User: The target is excinuclease ABC subunit C from Pontibacter.

Target sequence: MQVHEPHYFVYIFGDQPREDVEIGIAGNLQHLAHTKEAPAPHKAPPAKLVYYEHYKVEDEALNRERQLRDGTRDATYQLIESMNPNWLDLSDTLED

Starting nanobody, numbered sequentially: EVQLVESGGGLVQPGGSLTLSCAASGSISSFATLAWYRQAPGKKRELVAGIIRNGLTNYMDSVKGRFTISRDNAKNSVYLQMNSLRAEDTAVYYCAAGYGLFTDPDYWGQGTLVTVSS

Model: Every structure and binding outcome here comes from prediction, not measurement.

User: What do S30H and R53N do together?

Model: The modelled interaction gets much weaker. In the starting design, our template, Ser30 rests against target Glu95, while Arg53 hydrogen-bonds to the backbone of target Thr93 and Leu94. The variant cannot be placed reliably. Losing arginine's reach may matter, but the two replacements are not separated.

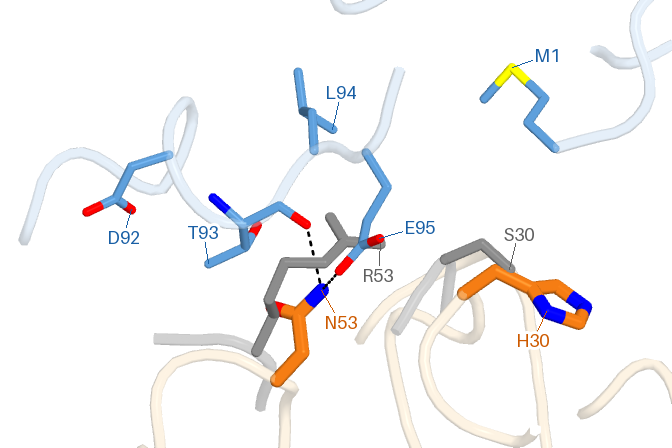
S30H and R53N near target Thr93, Leu94 and Glu95, with old side chains gray, new ones orange and target residues blue. Dashes in these pictures mark polar contacts in a single prediction; the description keeps to bonds found in a majority of the models.

User: What about T103W in CDR3?

Model: It weakens the modelled interaction. Thr103 only grazes target Tyr51, Glu53 and Met83. Tryptophan settles against Glu53, and binder Arg53 gains target Glu95, but binder Leu101 loses target Leu90. The bulky ring may disturb neighboring packing.

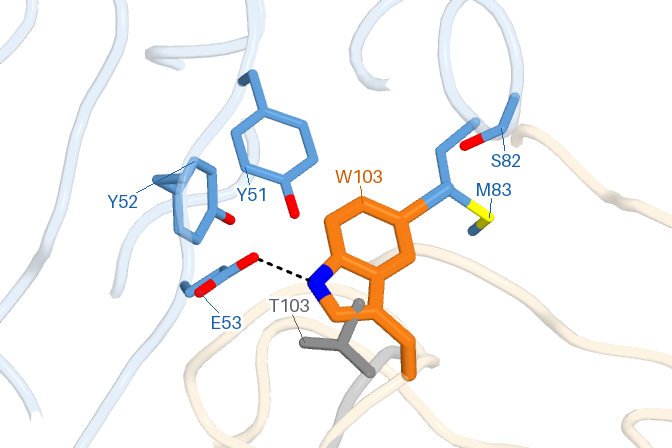
T103W beside target Tyr51, Glu53 and Met83.

User: And R53S with N54R in CDR2?

Model: The predicted interaction becomes far weaker. Both original residues lie against target Thr93, and the variant has no dependable pose. An arginine one position along apparently cannot stand in for the original pair.

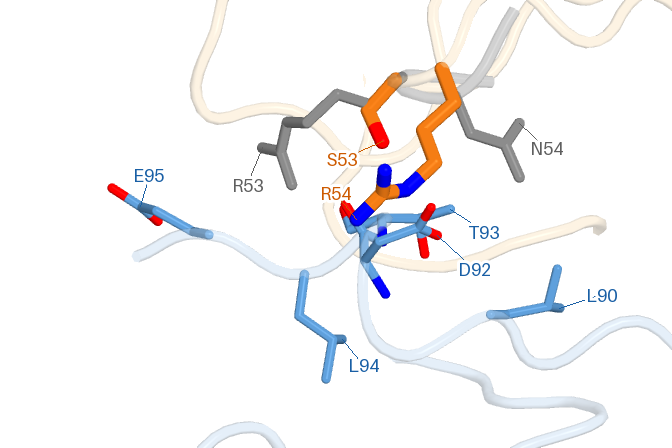
R53S and N54R overlaid on the template pose, near target Asp92, Thr93 and Leu94.

User: How does I52N fare?

Model: This replacement alone leaves the modelled interaction much weaker. Ile52 contacts target Thr93, whereas with asparagine no convincing complex emerges. The side chains are similar in size, suggesting that nonpolar character matters here.

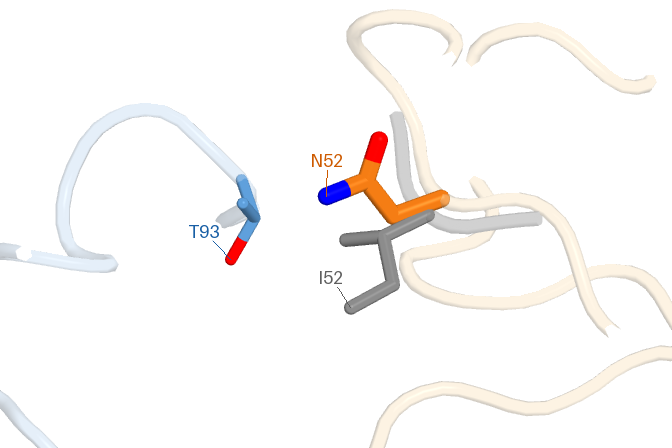
I52N overlaid on the template pose, beside target Thr93.

User: What happens with L101N?

Model: The modelled interaction gets stronger, and this becomes the template. Leu101 touches target Tyr51, Tyr52, Met83 and Leu90, and pairs backbone to backbone with Tyr52. Asparagine keeps Tyr52 and Met83, and hydrogen-bonds to Tyr52 through both its backbone and its side chain. That added bond plausibly outweighs the lost packing.

The pose also shifts. Binder Leu47 meets target Met83, binder Ala32 moves from target Tyr52 to Thr93, binder Arg53 now bonds to the backbone of target Asp92, and binder Ser30 leaves target Glu95.

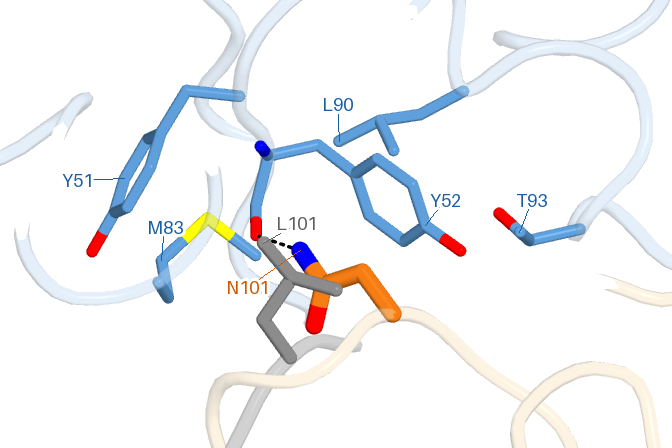
L101N among target Tyr51, Tyr52, Met83 and Leu90.

User: What does the round with R53N and N58L show?

Model: A much weaker modelled interaction. In the template, Asn58 hydrogen-bonds to target Asn84 and the Asn86 backbone, nestling against Pro85 and Leu88 in the same loop. Leucine's side chain cannot make those bonds, and a shorter residue 53 may not reach target Asp92. With no reliable pose, either could be responsible.

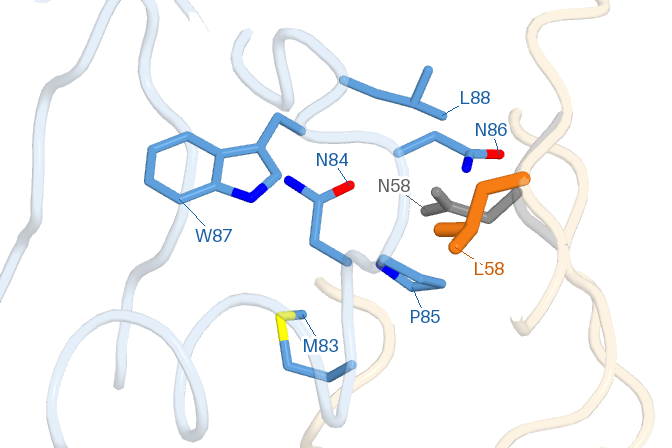
N58L overlaid on the template pose, near target Asn84, Pro85 and Asn86.

User: How about N58D with G100D?

Model: The predicted interaction weakens sharply, and the binder's placement is uncertain. Aspartate lacks the amide donor that Asn58 offers the target backbone. Gly100, which brushes target Tyr52 and Thr93, also acquires a charge that could be costly to bury.

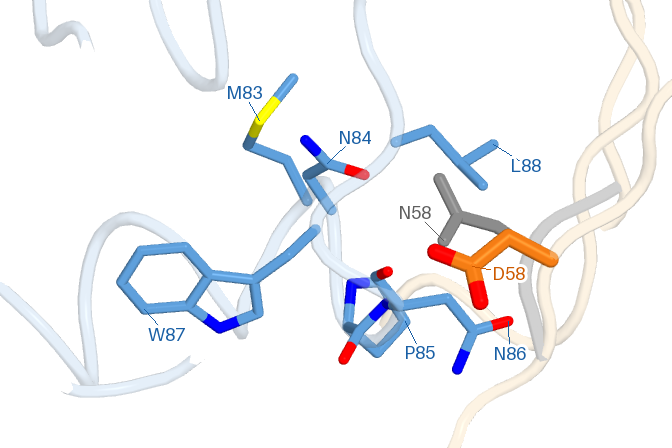
N58D overlaid on the template pose, near target Asn84, Asn86 and Leu88.

User: What does N101V do?

Model: It makes the modelled interaction far weaker. Valine still touches target Tyr52 and Met83 and pairs with the Tyr52 backbone, but the side-chain hydrogen bond disappears. As the pose shifts, binder Leu47 loses target Met83, and binder Arg53 trades target Asp92 for Thr93. Both valine and leucine trail asparagine, which points to the value of its amide.

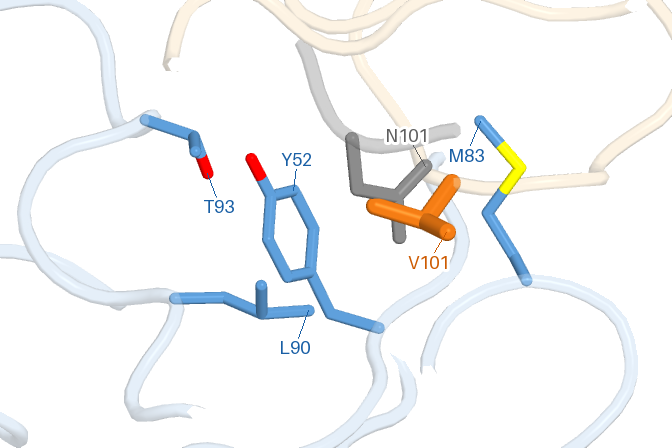
N101V beside target Tyr52 and Met83.

User: And N58L paired with T103E?

Model: The modelled interaction is much weaker, with no trustworthy pose. The amide that bonds to target Asn84 and Asn86 is gone, and a charge replaces Thr103 near target Tyr51, Tyr52 and Met83. Either change could hurt.

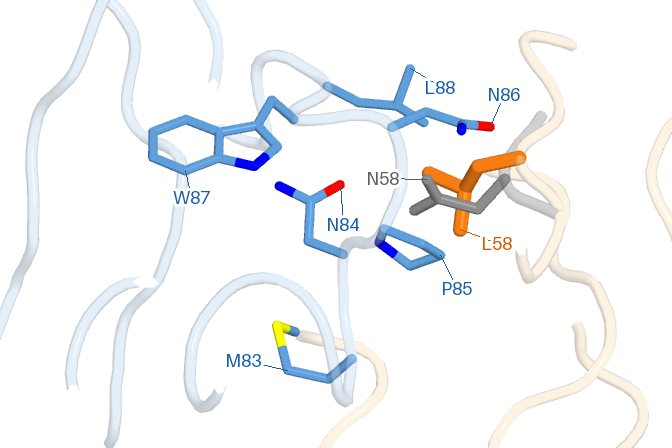
N58L overlaid on the template pose, facing target Met83 through Leu88.

User: What comes of N58R with N101L?

Model: The predicted interaction gets weaker. In a shifted pose, Arg58 bonds to the backbone of target Ser82 and Met83, replacing asparagine's loop contacts. Leu101 regains target Tyr51 but makes no hydrogen bonds to Tyr52, and binder Arg53 loses target Asp92. The new contacts seemingly fail to compensate.

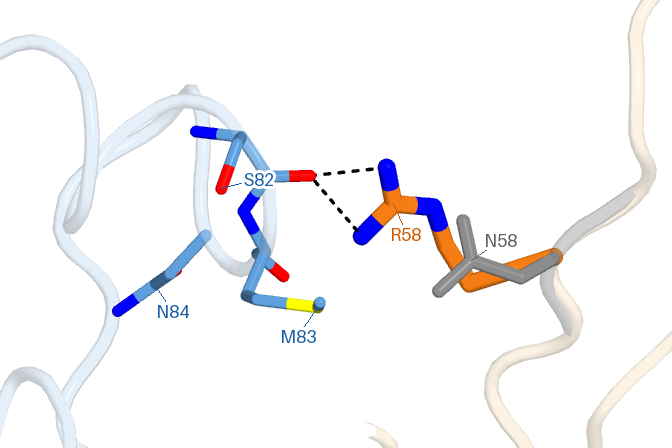
N58R near target Ser82, Met83 and Asn84, with the old binder overlaid on the new pose.

User: What about R53I and N101A?

Model: Together they greatly weaken the modelled interaction, leaving no credible pose. The template's side chains bond to the backbone of target Asp92 and Tyr52, respectively. Neither replacement has a polar group to do that, though their separate costs are unknown.

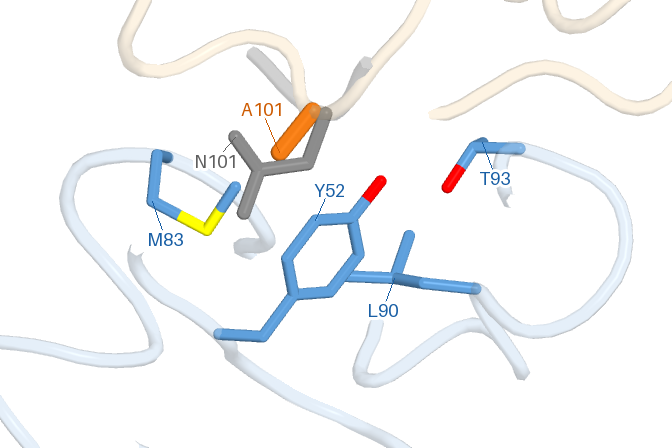
N101A overlaid on the template pose, near target Tyr52 and Met83.

User: How do L56I and N58K fare?

Model: The modelled interaction comes out far weaker, and the arrangement is unresolved. Leu56 leans on target Leu88, as does binder Asn58. Isoleucine branches differently, and long, charged lysine may fit the target loop poorly, but this round isolates neither.

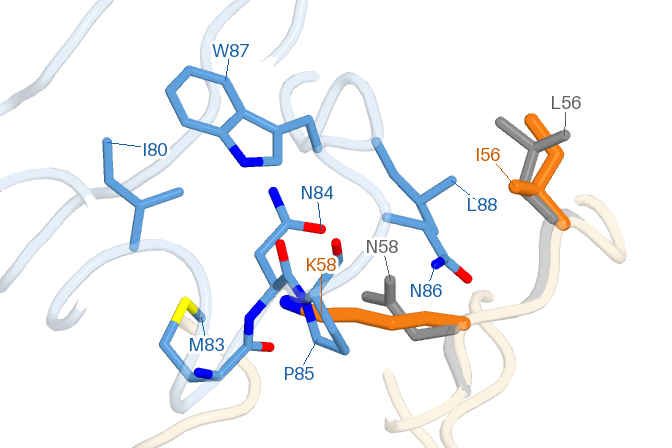
L56I and N58K overlaid on the template pose, near target Asn84, Asn86 and Leu88.

User: What is the effect of D104N?

Model: A far weaker predicted interaction. Asp104 has no consistent target contact, while asparagine bonds to the backbone of target His54 and touches Tyr55 beside it. However, the binder adopts a different pose, and these local gains do not explain the decline.

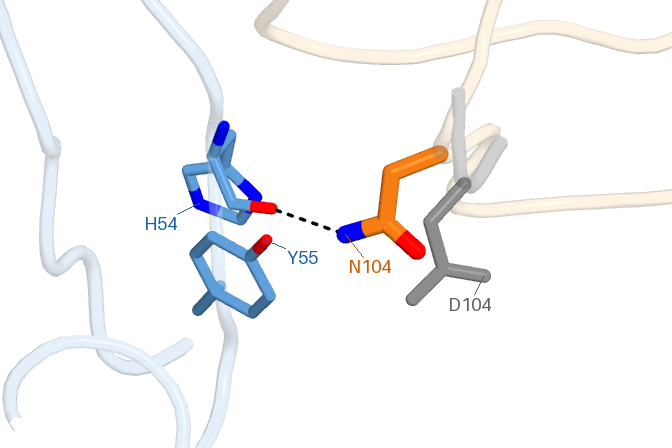
D104N near target His54 and Tyr55, with the old binder overlaid on the new pose.

User: And T33L with G100N?

Model: The modelled interaction weakens greatly. Both original residues skim target Thr93, and Gly100 also skims target Tyr52. The variant has no well-defined pose, so contacts cannot tell us which replacement is responsible.

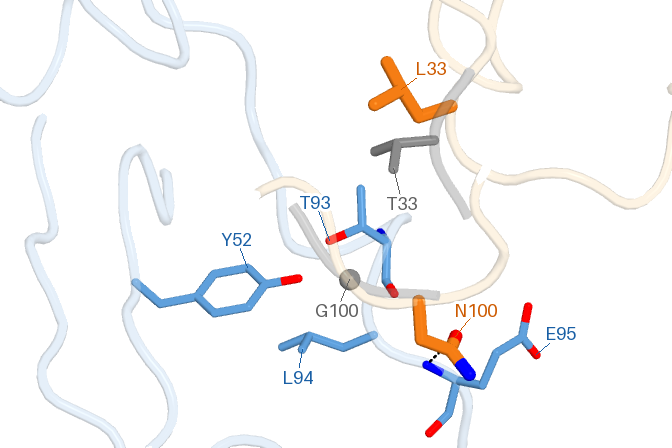
T33L and G100N near target Tyr52 and Thr93.

User: What does T33Y do by itself?

Model: Again the modelled interaction is much weaker. Like threonine, tyrosine hardly reaches target Thr93. Elsewhere, binder Asn101 loses its hydrogen bonds to target Tyr52, which binder Gly100 and Phe102 now contact. The large CDR1 ring may act indirectly by rearranging CDR3.

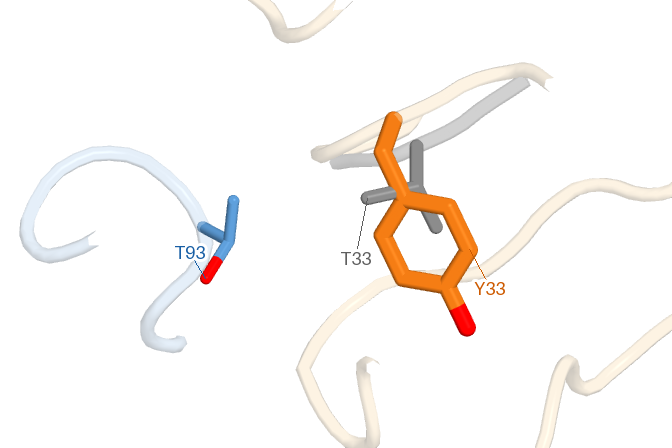
T33Y beside target Thr93.

User: What happens with Y59I and G100L?

Model: The modelled interaction grows stronger, and both replacements join the template. Where glycine offers little contact, Leu100 fits against the rings of target Phe9, Tyr52 and His54. Ile59 loses tyrosine's backbone bond to target Asn86, but binder Thr57 supplies one. Binder Thr103 now presses on target Tyr51 and Met83, while binder Asn101 releases Met83. Covering the aromatic patch is a plausible cause, though neither replacement is tested alone.

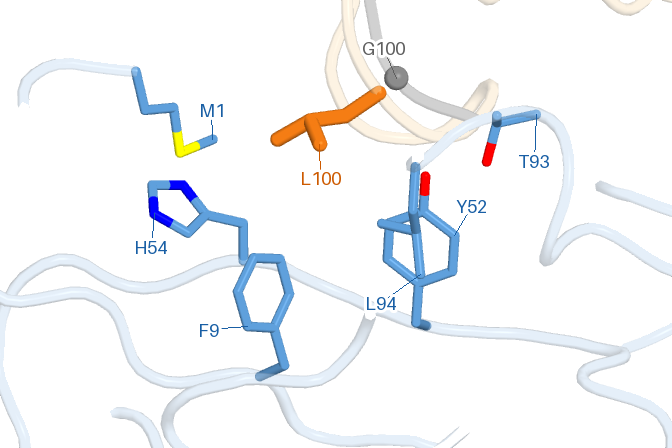
G100L among target Phe9, Tyr52 and His54.

User: Which design is best overall?

Model: The one carrying Y59I, G100L and L101N, with a confidently predicted interface and a modelled interaction far stronger than the starting design's.

Its sequence: EVQLVESGGGLVQPGGSLTLSCAASGSISSFATLAWYRQAPGKKRELVAGIIRNGLTNIMDSVKGRFTISRDNAKNSVYLQMNSLRAEDTAVYYCAAGYLNFTDPDYWGQGTLVTVSS

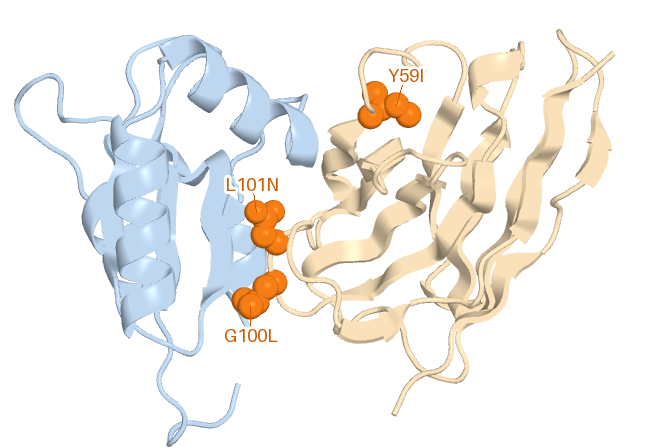
The whole final complex, with the target pale blue, the binder pale orange and side chains changed from the start as orange spheres.

User: What does this target want from a binder?

Model: The predictions favor hydrogen bonds to the target's backbone, flanked by nonpolar packing. In CDR3, that means asparagine at 101 facing target Tyr52, probably leucine at 100 against target Phe9, Tyr52 and His54, and a compact threonine at 103 beside target Tyr51 and Met83.

In CDR2, they favor nonpolar Ile52 against target Leu88 and Thr93. They also support keeping Arg53 for target Asp92, Leu56 for target Leu88, and Asn58 for target Asn84 and Asn86, although those binder positions change only in paired replacements.

The predictions argue against asparagine at binder position 52, aliphatic side chains at 101, large aromatics at 33 or 103, and swapping Asp104 for asparagine, even though that aspartate makes no steady contact with the target.